# Fitting a nanobody to a PqqD family protein

An exposed β-strand poses two chemical problems for a binder: its backbone offers hydrogen bonds only to a precisely aligned partner, and its side chains call for complementary shape and charge. The target here, a PqqD family protein from the TACK group, presents strands bearing aromatic and acidic residues beside a helix bearing lysines. The binder is a 122-residue nanobody.

Target sequence: MLRVLPKKTVKEQIEEEIGYLFDEETGYVYELNETACKIWILAKDGLTDEEIIKRMFQEYAVDKAILERDVKDFLEKLMKYRLVEVIR

Starting binder: EVQLQASGGGLVQAGGSLRLSCAASGSTISRYGMAWYRQSPGKERELVAKSFGRFTLYADSVKGRFTISNDAAKNTVDLQMNSLKPEDTAVYYCNAAPIRLIPSDDDGDDVWGQGTQVTVSS

Predicted starting complex, target first:
């Protein structure tokens, strides 16, 4: 069970189909597709990875195994790039 | 790999204008966050303007005076600098940072052009 929150140094521009994260510390820009934007918004609301999967599975016509992989992959990349803090 | 060549610097009186240009080769600028940074002696390099996708960001000190613009056909990114002040005096650097797709593993490092000196006389 994994909960993350954005670092204060990350600026965001999130729209319905595309989003960007800008890391002021590194100068890098990260592009988020529609699915990633939805995961990001739910993570900002304090949902765990399991809660995000449950919420998105209820709202979208998507294979649950694919959704689980997509959520895990996205959160892992956020941590790899140090864009979030892990919260317990 | 992208390579960057900055030009357009020079000496200008306060209140004047300059246009800096950054020509990119080796790759199209559409896949990059393009930026201008500047550095004055004894200070850290600071972001001036950045463009990515359809968005732009400006340092507070230049908002309303500077405009970043991309030209995909010429593969250039320009910085129009109006109402210049002596405190804008610096070496200006063009930067190209690959836009990283998440969750993709597209890890690239940014690339810097050579600096171009801008001097604003009072």
């Amino acid at each position: 069970m994994l909960r993350v929150l954005p670092k204060k140094t990350v600026k965001e521009q999130i729209e319905e189909e595309i989003g960007y994260l800008f890391d002021e510390e590194t100068g890098y820009v990260y592009e988020l597709n529609e699915t990633a934007c939805k995961i990001w918004i739910l993570a900002k609301d304090g949902l765990t990875d399991e809660e995000i999967i449950k919420r998105m599975f209820q709202e979208y016509a998507v294979d649950k195994a694919i959704l689980e992989r997509d959520v895990k992959d996205f959160l892992e990349k956020l941590m790899k790039y140090r864009l979030v803090e892990v919260i317990r | 790999e992208v390579q960057l060549q900055a030009s357009g610097g020079g000496l200008v009186q306060a209140g004047g204008s300059l246009r800096l240009s950054c020509a990119a080769s080796g790759s199209t600028i559409s896949r990059y966050g393009m930026a201008w940074y500047r550095q004055s002696p004894g200070k850290e390099r600071e972001l001036v303007a950045k463009s990515f996708g359809r968005f732009t960001l400006y340092a507070d000190s230049v908002k309303g005076r500077f405009t970043i613009s991309n030209d995909a056909a010429k593969n250039t990114v320009d910085l129009q600098m109006n109402s210049l002040k002596p405190e804008d005096t610096a070496v200006y650097y063009c930067n190209a940072a690959p836009i990283r797709l998440i969750p993709s593993d597209d890890d690239g490092d940014d690339v810097w052009g050579q600096g171009t000196q801008v001097t604003v006389s009072s």

Numbering runs sequentially along each chain, without an antibody scheme. All structures and binding outcomes are computational estimates, and none has been measured.

In the starting model, the binder's CDR2 loop covers target Tyr20, Phe22 and Val29. Its CDR3 loop pairs with the backbone of target Val29 and Glu31, then reaches the helix. Each variant is made from the best design so far and compared with it.

## D105S and D107P

The replacements are D105S and D107P, and the predicted hold on the target is looser. Binder Asp105 starts with salt bridges to target Lys77 and Lys80, while Asp107 engages target Lys80 and Tyr81. The variant cannot be placed reliably, so its contacts are unknown. Removing two negative charges beside the lysines is a plausible cause, though neither replacement is tested alone.

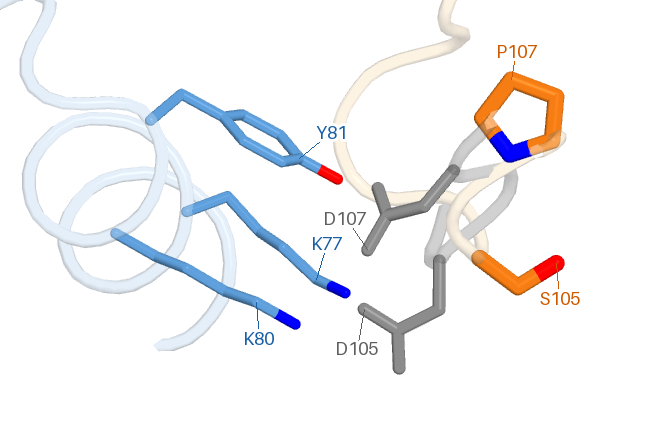
D105S and D107P near target Lys77, Lys80 and Tyr81, with old side chains in gray, new ones in orange and target residues in blue. Throughout, dashed lines are the polar contacts of just the one model drawn; the text follows the consensus of the predictions, so the two can differ.

## F52I

Given F52I, the binder is expected to bind less well. Its Phe52, in CDR2, packs against target Tyr20 and Val29, and no dependable structure emerges with isoleucine. Both side chains are nonpolar, which suggests that this patch needs the reach or flat face of the ring.

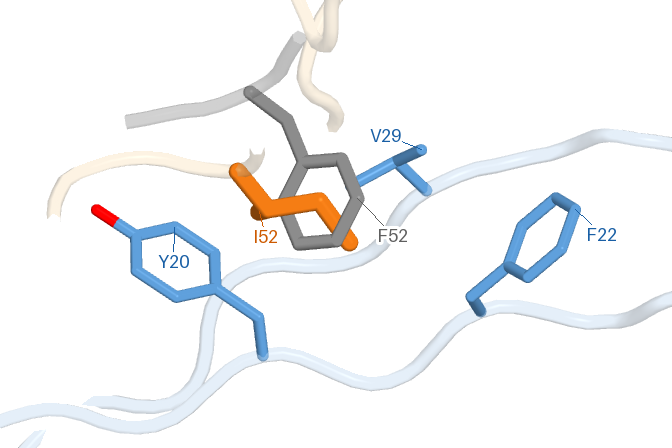
F52I beside target Tyr20, Phe22 and Val29.

## F55Y

The F55Y variant is a looser binder in the prediction. Binder Phe55, also in CDR2, lies against target Gln13, Glu15 and Tyr20. Tyrosine adds only a hydroxyl, yet the binding mode becomes uncertain. That group may lack room or a hydrogen-bond partner.

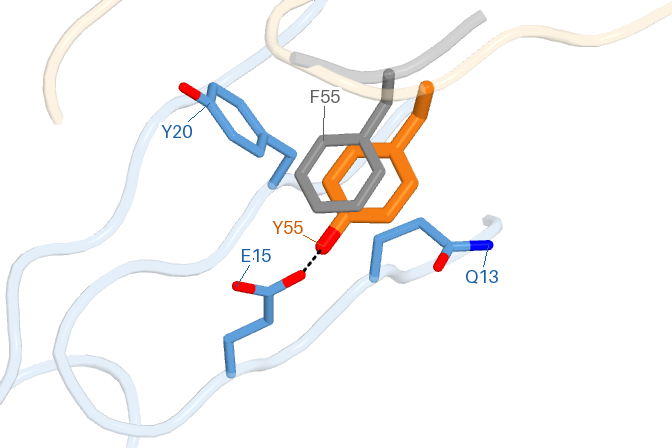
F55Y beside target Gln13, Glu15 and Tyr20.

## F52I and D105N

Compared with the best design so far, the binder carrying F52I and D105N shows a large loss of predicted affinity, with no reliable pose. The setback exceeds that of F52I alone. Asparagine resembles aspartate but is neutral, so the extra cost may reflect lost salt bridges to target Lys77 and Lys80.

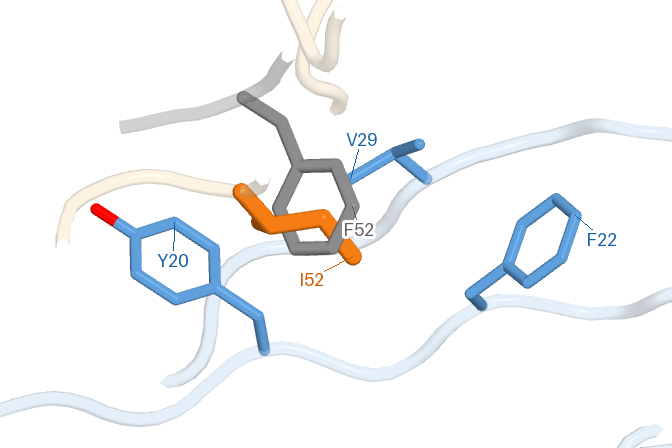
F52I with target Tyr20, Phe22 and Val29.

## F52L and F55W

Together, F52L and F55W appear highly detrimental to modelled binding, and the complex cannot be predicted with confidence. Leucine removes the ring over target Tyr20 and Val29, while tryptophan enlarges the one near target Gln13 and Glu15. Either could spoil the fit of CDR2.

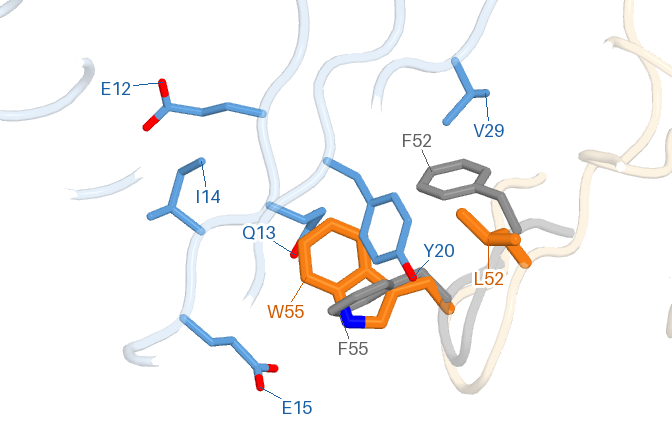
F52L and F55W laid onto the earlier design's pose, near target Gln13, Glu15, Tyr20 and Val29.

## F52L and D109F

The next replacements are F52L and D109F, and the computed hold is looser. Binder Asp109, in CDR3, only grazes target Tyr28. Whether phenylalanine reaches it is unknown, because the pose is uncertain. The result fits a need for the ring at binder position 52 without isolating it.

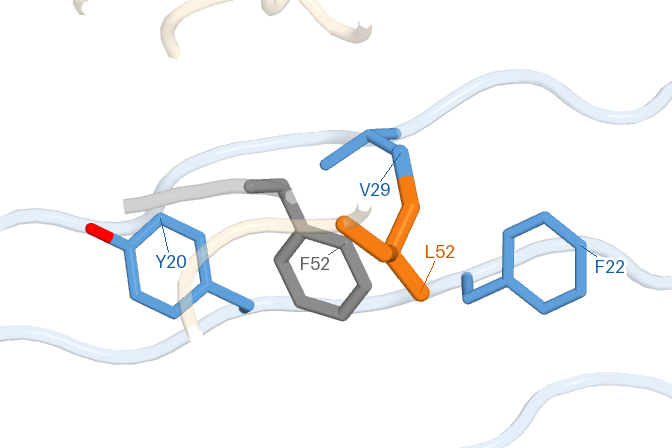
F52L beside target Tyr20, Phe22 and Val29.

## A97L and R100I

With A97L and R100I, both in CDR3, the binder is expected to bind better. Its Ala97 scarcely reaches target Gly27 and Tyr28, whereas leucine packs against Tyr28. Binder Ile100 gives up arginine's hydrogen bond to target Tyr30, but retains the packing on Tyr28, Tyr30 and Tyr81 and the backbone bonds to Val29 and Glu31.

Nonpolar side chains probably suit these tyrosine rings, and isoleucine favors an extended backbone, although the credit cannot be divided. Elsewhere, target Phe22 loses contact with binder Leu47 and Lys50 and gains it with Phe55. Both replacements are carried forward.

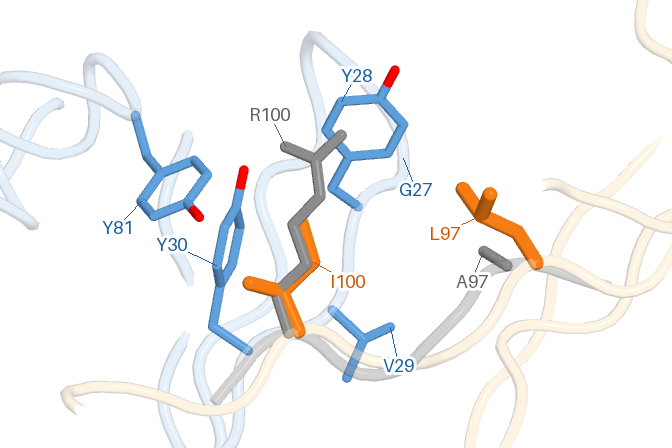
A97L and R100I with target Gly27, Tyr28, Val29, Tyr30 and Tyr81.

## L97W

The L97W variant is predicted to bind more loosely than the best design so far. Binder Leu97 rests on target Tyr28, but tryptophan packs against target Val29 instead. The larger ring system apparently cannot occupy leucine's place, so leucine stays.

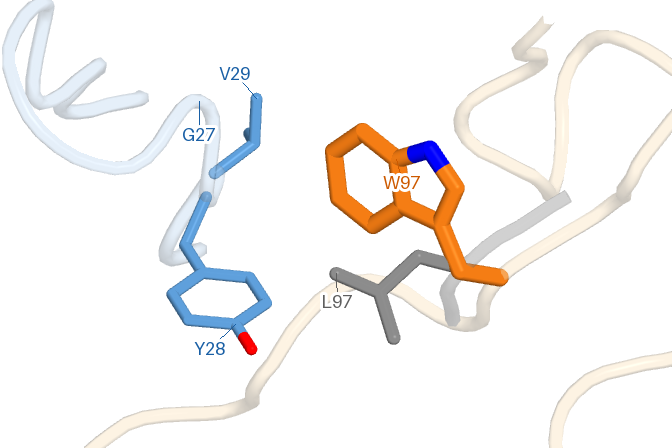
L97W beside target Gly27, Tyr28 and Val29.

## F52S and I102G

The binder carrying F52S and I102G shows a steep fall in computed affinity and has no trustworthy pose. Its Ile102, in CDR3, sits among target Tyr30, Leu32, Phe74 and Tyr81, with backbone bonds to Glu31 and Asn33. Glycine removes that side chain and frees the backbone, while serine removes the ring over target Tyr20 and Val29. Two nonpolar anchors are probably lost at once.

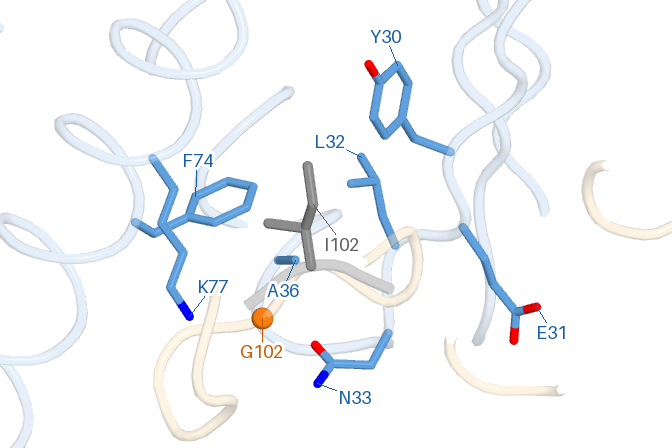
I102G amid target residues including Tyr30, Glu31, Leu32 and Phe74.

## L101Y and D105I

L101Y with D105I appears very harmful to predicted binding. Binder Leu101 packs on target Glu31, while Asp105 at this stage touches target Lys77, forms a salt bridge with Lys80 and hydrogen-bonds to Tyr81. Isoleucine's side chain can make neither polar bond. Without a credible structure, the part played by the new tyrosine remains open.

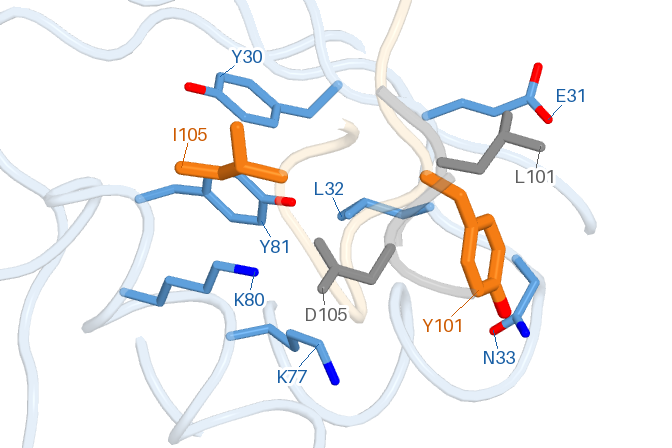
L101Y and D105I laid onto the earlier design's pose, near target Glu31, Lys77, Lys80 and Tyr81.

## L57M and D105Y

Here the replacements are L57M and D105Y, and the modelled hold is looser. In CDR2, methionine packs on target Phe22 and Glu24 just as leucine does. Binder Tyr105, however, only brushes target Tyr81, losing aspartate's hydrogen bond to it and the salt bridge to Lys80. These losses are the likelier explanation.

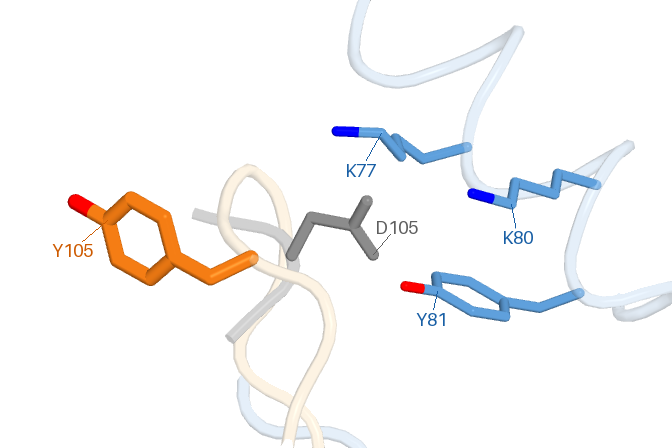
D105Y beside target Lys77, Lys80 and Tyr81.

## F52V and F55Y

Given F52V and F55Y, the binder is expected to bind far less well, and its placement is uncertain. Valine is probably too short to span target Tyr20 and Val29. Binder Phe55 by now lies against target Lys11, Glu12 and Phe22, and tyrosine has already fared poorly on its own at this position.

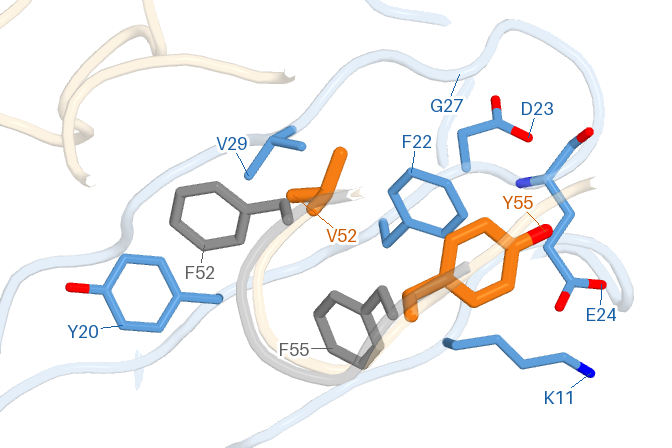
F52V and F55Y laid onto the earlier design's pose, near target Lys11, Tyr20, Phe22 and Val29.

## P103D

The P103D variant is a tighter binder in the prediction. Binder Pro103, in CDR3, makes only glancing contact with target Asn33 and Lys77. Aspartate hydrogen-bonds to Asn33, and its backbone bonds to Lys77. These bonds, perhaps helped by a negative charge near the lysine, seem to outweigh lost packing between binder Ile102 and target Tyr30, and between binder Asp105 and target Lys77. Binder Phe55 also regains contact with target Tyr20. The replacement is kept.

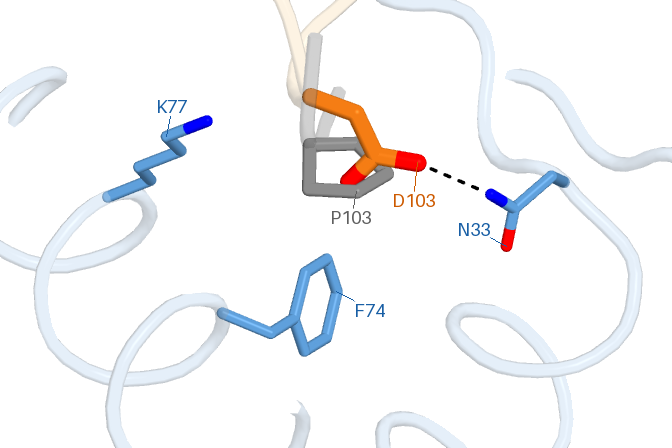
P103D beside target Asn33, Phe74 and Lys77.

## G33A and R54K

Compared with the best design so far, the binder carrying G33A and R54K gains predicted affinity. Its Gly33, in CDR1, has no steady target contact, and alanine only just reaches target Gly27 and Val29. In CDR2, lysine skims target Gln13 as arginine does. Such faint contacts do not explain the gain. Both replacements are carried forward.

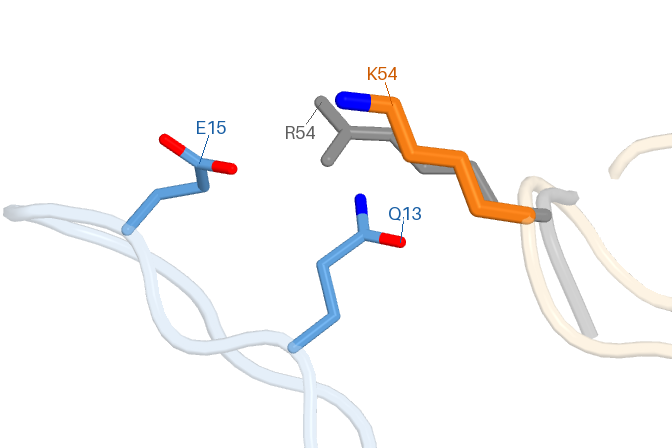
R54K beside target Gln13 and Glu15.

## F55Y and I102M

F55Y together with I102M appears detrimental to computed binding. Binder Phe55 packs on target Lys11, Glu12, Gln13, Tyr20 and Phe22, but tyrosine retains only Phe22. Binder Met102 keeps isoleucine's contacts with target Phe74 and Tyr81, loses Leu32, and adds packing on Tyr30, Glu31, Lys77 and Leu78.

Backbone bonding to target Lys77 shifts from binder Asp103 to Met102 and Ser104, and binder Asp105 loses its bonds to target Lys80 and Tyr81. Since F55Y is unfavorable alone, methionine's own effect remains unsettled.

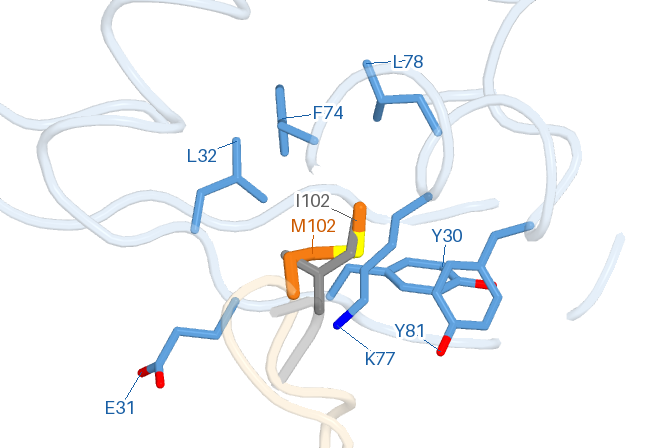
I102M amid target residues including Tyr30, Leu32, Phe74, Leu78 and Tyr81.

## I100P and D105E

The replacements are I100P and D105E, and the predicted hold is much looser. Proline, which lacks an amide hydrogen, keeps the backbone bond to target Glu31 but loses the one to Val29, along with isoleucine's packing on Tyr28, Tyr30 and Tyr81. Binder Glu105 forms salt bridges with target Lys77 and Lys80 but loses the hydrogen bond to Tyr81.

Although binder Ile99 and Leu101 gain contacts, Phe55 leaves target Tyr20, and Leu57 leaves target Phe22 and Glu24. Disrupted strand pairing is a likely cause, though glutamate may contribute.

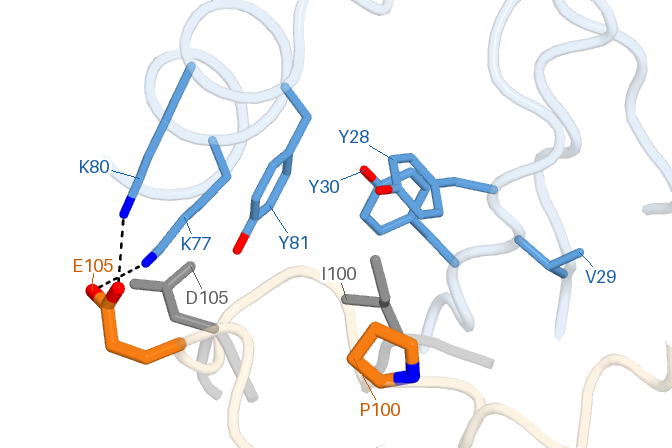
I100P and D105E with target Tyr28, Val29, Tyr30, Lys77, Lys80 and Tyr81.

## What this target wants from a binder

The best design overall carries G33A, R54K, A97L, R100I and P103D. It has a confidently modelled interface and is predicted to bind far better than the starting nanobody.

Final binder: EVQLQASGGGLVQAGGSLRLSCAASGSTISRYAMAWYRQSPGKERELVAKSFGKFTLYADSVKGRFTISNDAAKNTVDLQMNSLKPEDTAVYYCNALPIILIDSDDDGDDVWGQGTQVTVSS

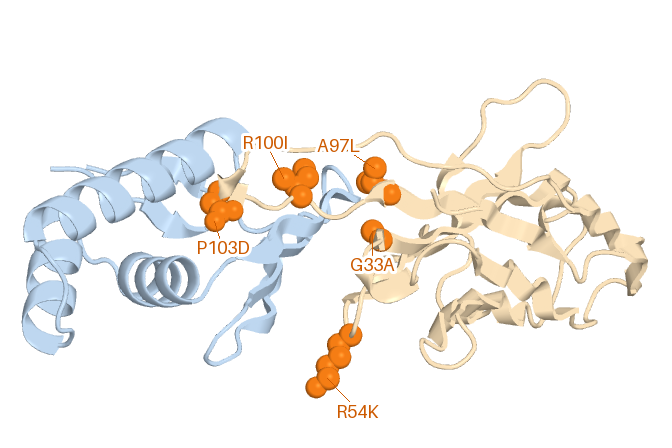
The final complex, with the target in pale blue, the binder in pale orange and side chains that differ from the start as orange spheres.

The predictions favor a CDR3 that pairs with the backbone of target Val29 and Glu31 through binder positions 100 and 102. Its nonpolar side chains are best of moderate size: Leu97 on target Tyr28, Ile100 against Tyr28, Tyr30 and Tyr81, and Ile102 against Leu32, Phe74 and Tyr81. Toward the helix, aspartates are preferred, with binder Asp103 bonding to target Asn33 and Lys77, and binder Asp105 to target Lys80 and Tyr81. In CDR2, the models favor Phe52 over target Tyr20 and Val29, and Phe55 against target Tyr20, Phe22 and the neighboring strand.

On single-replacement evidence, the predictions argue against isoleucine at binder position 52, tyrosine at 55 and tryptophan at 97. Paired replacements also caution against other nonaromatic residues at 52, proline at 100, glycine at 102 and any departure from aspartate at 105.